The target is the BRCT domain-containing protein of a Bacteroidales bacterium, or possibly just one domain of it. The site spans helices and loops, where hydrophobic side chains lie among several glutamates and a lysine. The binder is a nanobody, and every structure and outcome described here is computed, with none measured in an experiment.

Target sequence: MDDQPKTNNNYFNQPSEDVLEENEEHLSNYQITQNELENIDLIGKGIVITGNFSIEREEIKTFLMKIGGQIKSGITGKVDFVFAGEDCGWSKIQKINDLNQSKKANIRILNEADLNYLIKKYGI

Starting nanobody: EVKLVESGGGLVQPGGSLRLSCAASGSISDFVRIGWYRQTPGKQRDLVADITILSGINYGDSVKGRFTISRDNTKNTVYLQMNSLKPEDTAVYYCYGAIDIRNQYWGQGTQVTVSS

Residues are numbered sequentially along each chain, not by an antibody scheme. At the start, the nanobody's CDR1 loop meets target S54 and K120, CDR2 rests on I55, E59, F63 and I119, and CDR3 reaches N52, F53, S54, E86 and E112. Each candidate is built from and compared with the best design so far, called the reference. Substitutions are always in the nanobody.

The first candidate is L54I in CDR2, where the leucine nestles against target I55, E59, F63 and I119. It comes out behind in the prediction, with no reliable bound structure. Isoleucine is just as large and greasy but branches closer to the backbone, so shape probably matters here.

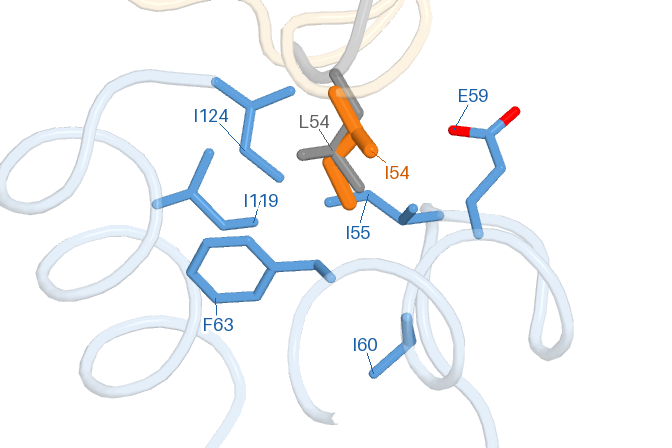
L54I near target I55, E59, F63 and I119, with the old side chain gray, the new one orange and target residues blue. Each close-up shows one of several predicted models, with close polar atoms joined by dashes; the description keeps to bonds found in a majority of the models.

Next come D30E and V32Y in CDR1 with D100S in CDR3. D30 forms a salt bridge with target K120, V32 leans on target S54, and D100 grazes target S54 and E112. The set is computed to be strongly unfavorable, and the nanobody cannot be placed with confidence. The bulky tyrosine may crowd the interface, but the three effects cannot be separated.

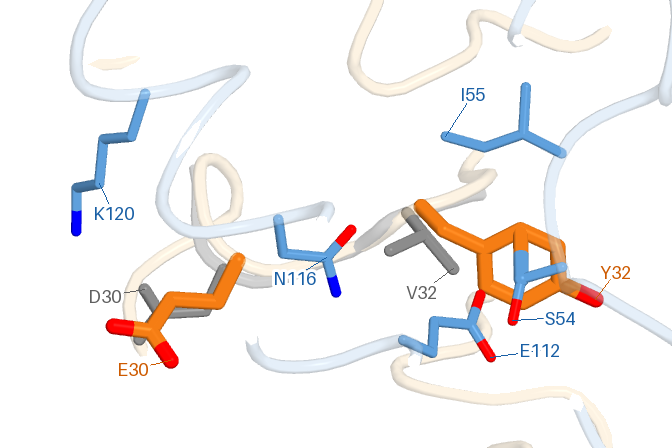
V32Y and D30E beside target S54, I55, N116 and K120.

L54F returns to the leucine lying on target I55, E59, F63 and I119. This candidate comes out far behind and has no dependable pose. The aromatic ring is plausibly too large for the space that leucine fills.

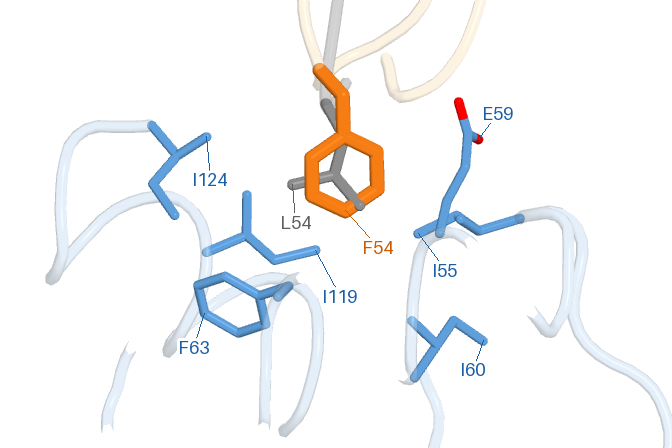
L54F among target I55, E59, F63 and I119.

S29I replaces a CDR1 serine that only brushes target K120. It comes out ahead in the prediction and becomes the reference. The isoleucine settles against target I124, a new hydrophobic contact that likely explains the gain. Nearby, binder V32 shifts from target S54 to I55 and N116, and binder R33 gains a salt bridge with target E56.

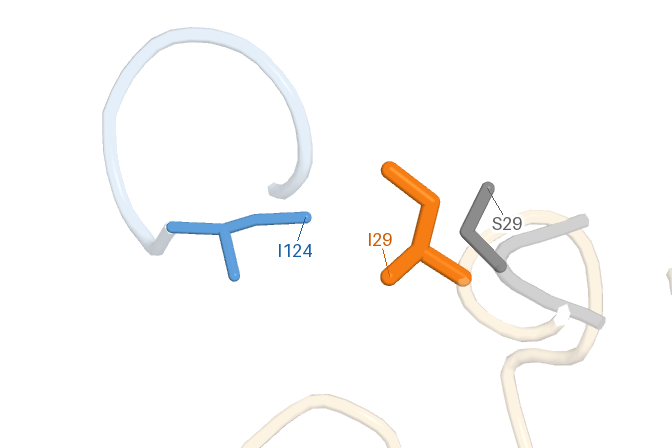
S29I next to target I124.

V32T and L54F together change the valine now resting on target I55 and N116 and the leucine on the patch around target F63. The pair is computed to be very unfavorable, leaving no trustworthy pose. L54F did similar damage alone, so this says little about threonine.

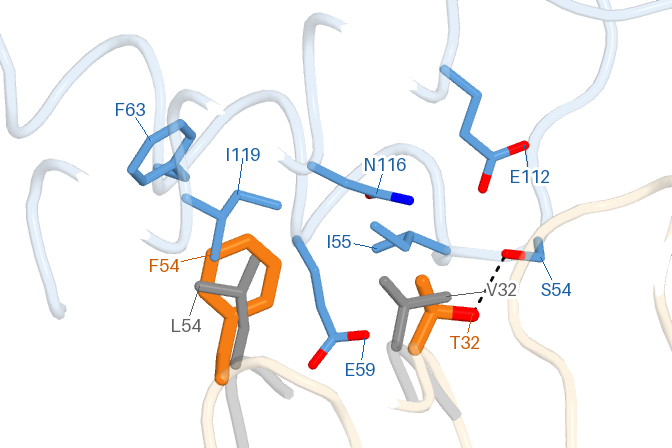
L54F and V32T with target I55, F63, N116 and I119.

Another CDR1 candidate combines D30N, at the salt bridge to target K120, with V32I, at the contact with target I55 and N116. It comes out behind. I32 keeps both of valine's partners, while the neutral N30 hardly reaches the lysine, making the lost charge pair the likelier cause.

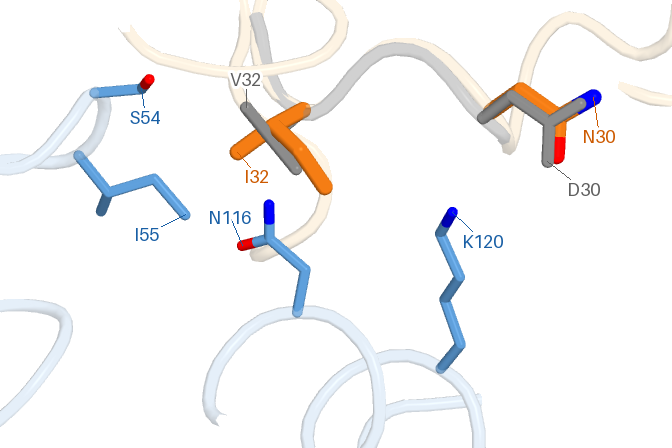
V32I and D30N near target I55, N116 and K120.

In CDR3, D100N is paired with R102Y. In the reference, D100 touches target E112 and makes a backbone hydrogen bond to target S54, while R102 lies against target E86 in a salt bridge. The change is computed to be unfavorable. Y102 still touches E86 and hydrogen-bonds to it, but offers no positive charge. That may be the cost, although position 100 also loses E112 and binder I99 loses its backbone hydrogen bond to target N116.

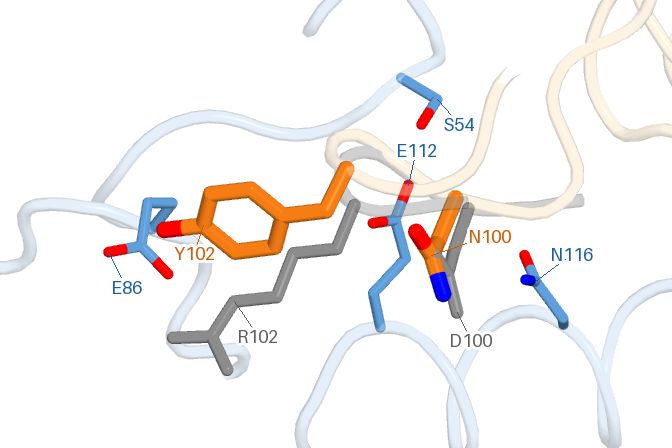
D100N and R102Y with target S54, E86, E112 and N116.

A98R, I101L and Q104G also fall in CDR3. A98 and Q104 make no lasting target contact, whereas I101 sits on target N52, F53 and E86 and hydrogen-bonds through its backbone to S54 and E112. This candidate comes out ahead, and all three substitutions enter the reference. L101 keeps those contacts and also presses on target S54, while binder D100 eases off target E112. Leucine may fit better, though the other two changes, still without steady contacts, could help by shaping the loop.

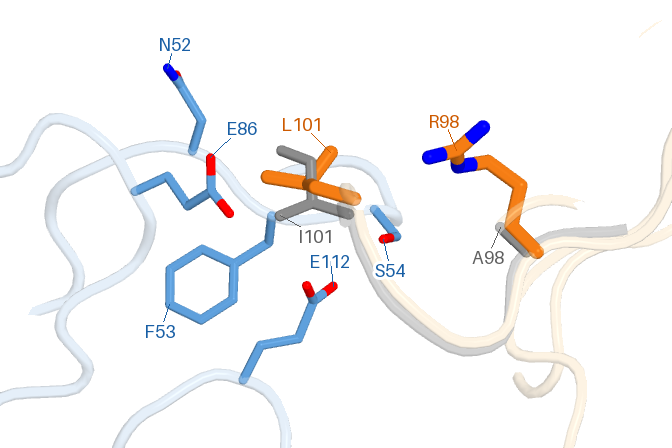
I101L and A98R with target N52, F53, S54, E86 and E112.

The following candidate carries L54I, D100I and R102T, replacing the leucine by target F63, an aspartate skimming target S54 and E112, and the arginine paired with target E86. In the prediction it comes out far behind, without a credible pose. L54I was already unfavorable alone, and removing the salt bridge may add to the harm.

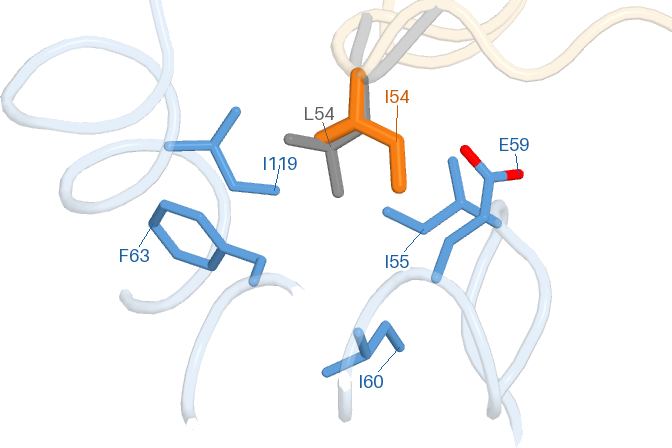
L54I laid onto the earlier design's pose, near target I55, E59, F63 and I119.

N58R alters a CDR2 asparagine at the fringe of target E56. The prediction is essentially unchanged, so the reference stays. Arginine scarcely reaches the glutamate either, suggesting that an opposite charge nearby adds little unless it engages.

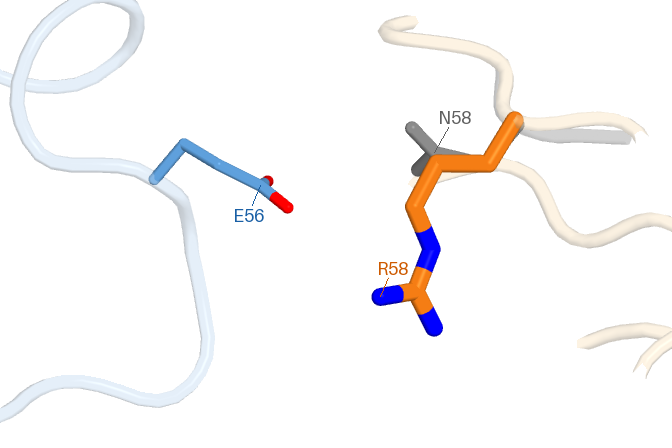
N58R beside target E56.

D100N now appears alone, at the aspartate in light contact with target S54 and E112. It comes out about level and is not kept. Asparagine makes the same faint contacts, so this charge seems dispensable. That points toward R102Y in the earlier pair, although the reference has changed since.

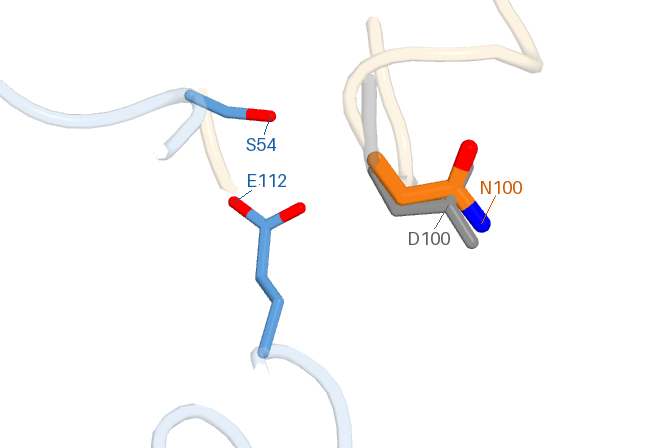
D100N near target S54 and E112.

D30E lengthens the acid that pairs with target K120. It is computed to be roughly neutral, leaving the reference in place. Glutamate keeps the salt bridge, so charge appears to matter more than length. The earlier setback involving D30E thus more likely came from V32Y or D100S.

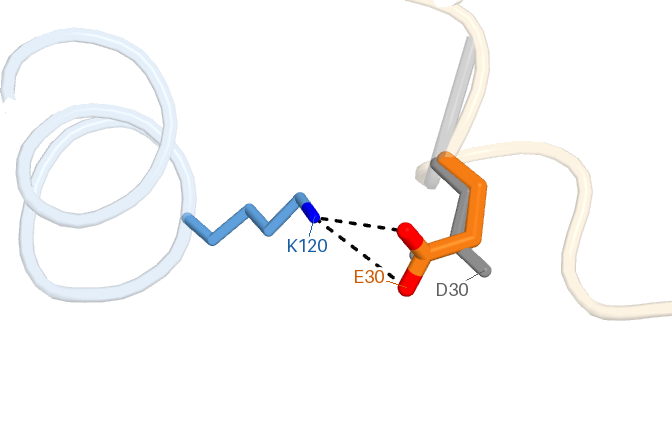
D30E next to target K120.

S55H, N58K and L101K arrive together. In CDR2, S55 and N58 only graze target E59 and E56 respectively, while L101 lies on target N52, F53, S54 and E86. The candidate comes out behind. K58 gains a salt bridge with E56, H55 stays peripheral, and K101 keeps leucine's contacts, so the contacts alone do not explain the result. Partly burying lysine's charge is one possible cost.

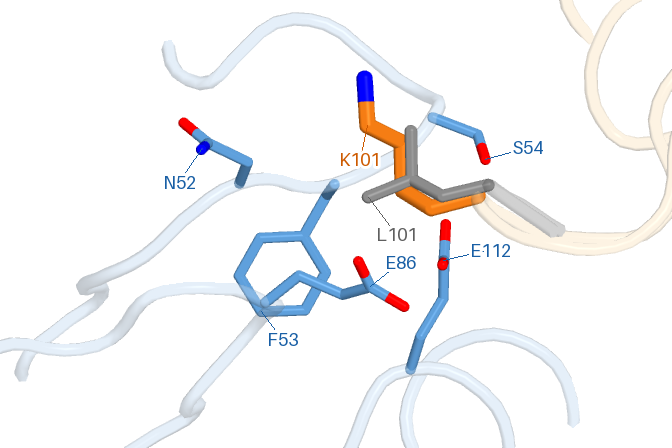
L101K among target N52, F53, S54, E86 and E112.

G56Y and D100Q replace a CDR2 glycine whose backbone hydrogen-bonds to target E59 and the aspartate near target S54 and E112. The combination is computed to be unfavorable. Y56 rests on E59 without that bond, Q100 meets E112, and binder R98 reaches S54, while binder L101 loses its packing against target F53 and S54. The new contacts apparently fail to repay those lost.

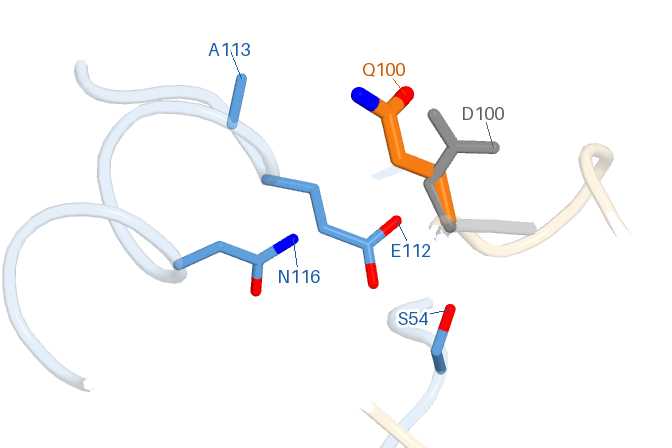
D100Q with target S54, E112, A113 and N116.

Next, L54I, D100I and L101V change the leucine by target F63, the aspartate near target E112 and the leucine on target F53. This candidate comes out far behind in the prediction, with no well-defined pose. Beyond the known cost of L54I, two adjacent side chains that branch near the backbone may distort CDR3.

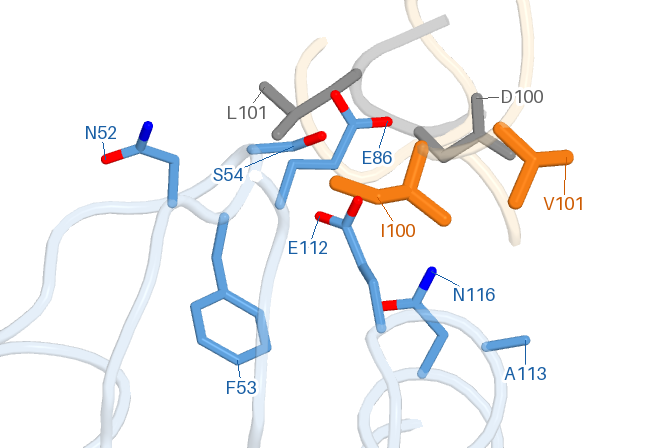
L101V and D100I laid onto the earlier design's pose, near target F53, S54, E86 and E112.

S55G and I99T modify the serine at the edge of target E59 and the CDR3 isoleucine whose backbone bonds to target N116. The pair is computed to be favorable and joins the reference. The contacts stay the same and offer no explanation. Glycine might relax the CDR2 turn, or threonine might suit solvent exposure better.

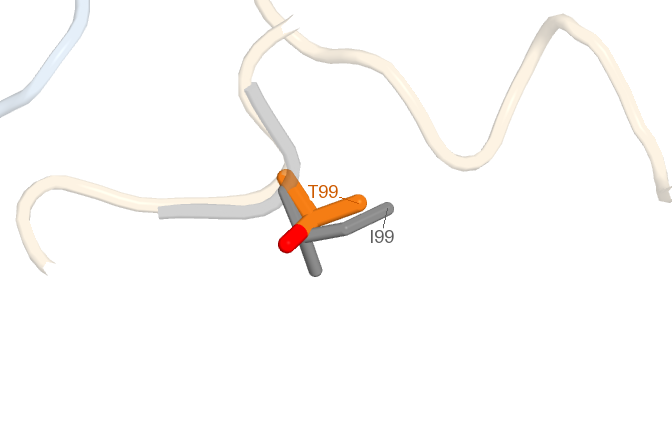
I99T, with no target residue close enough to be drawn.

L54G and L101G remove the side chains resting on the patches around target F63 and F53. The candidate comes out far behind, and no convincing complex emerges. Losing both hydrophobic contacts while loosening two loops is the probable reason.

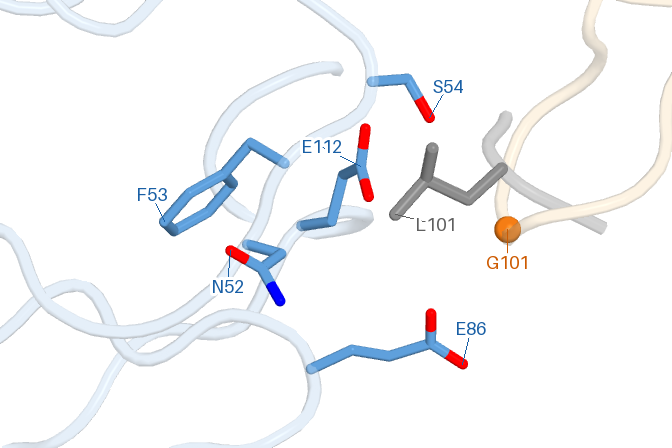
L101G with target N52, F53, S54, E86 and E112.

D30N and L101Q put amides in place of the aspartate paired with target K120 and the leucine on target N52, F53, S54 and E86. Together they are computed to be unfavorable. N30 holds the lysine by only a hydrogen bond, while Q101 keeps leucine's contacts and adds a hydrogen bond to the backbone of target F53. The lost charge pair, the more polar residue at 101, or both could be responsible.

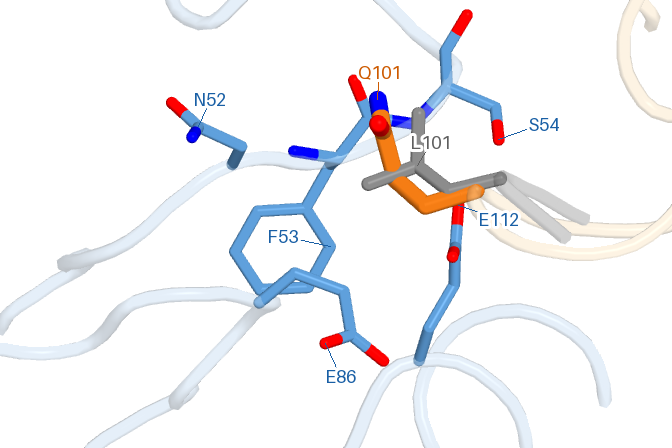
L101Q among target N52, F53, S54, E86 and E112.

The best design overall carries S29I, S55G, A98R, I99T, I101L and Q104G. It comes out far ahead of the start in the prediction, with a confidently modelled interface.

Final nanobody: EVKLVESGGGLVQPGGSLRLSCAASGSIIDFVRIGWYRQTPGKQRDLVADITILGGINYGDSVKGRFTISRDNTKNTVYLQMNSLKPEDTAVYYCYGRTDLRNGYWGQGTQVTVSS

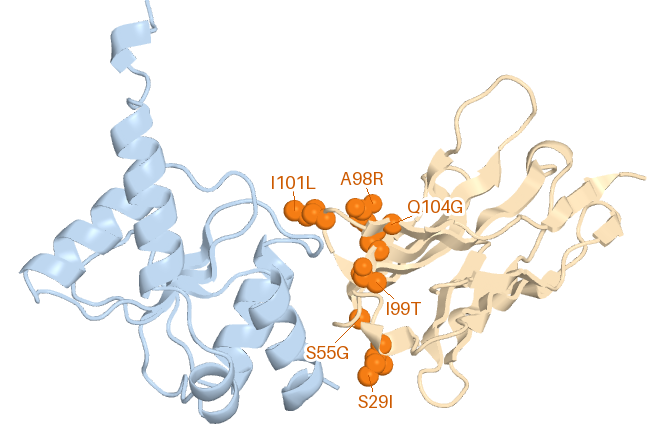
The final complex, with the target pale blue, the nanobody pale orange and side chains that differ from the start as orange spheres.

Against this target, the predictions favor well-fitted aliphatic side chains at three binder positions: leucine at 54 against target I55, F63 and I119, isoleucine at 29 against target I124, and leucine at 101 against target N52, F53 and S54. Binder V32 and I53 extend that packing. Around it they favor complementary charges, with either acid at binder position 30 for target K120, R33 for target E56 and R102 for target E86. Hydrogen bonds tie binder T52 and G56 to target E59, and the CDR3 backbone to target S54, E112 and N116.

Marginal contacts offer some freedom, since N58R and D100N each change little. The clearest thing to avoid is replacing binder L54, even with another hydrophobic residue. The predictions also lean against neutralizing binder positions 30 or 102, putting tyrosine at 32 or 56, and making 101 small or polar, though those lessons come only from combined substitutions.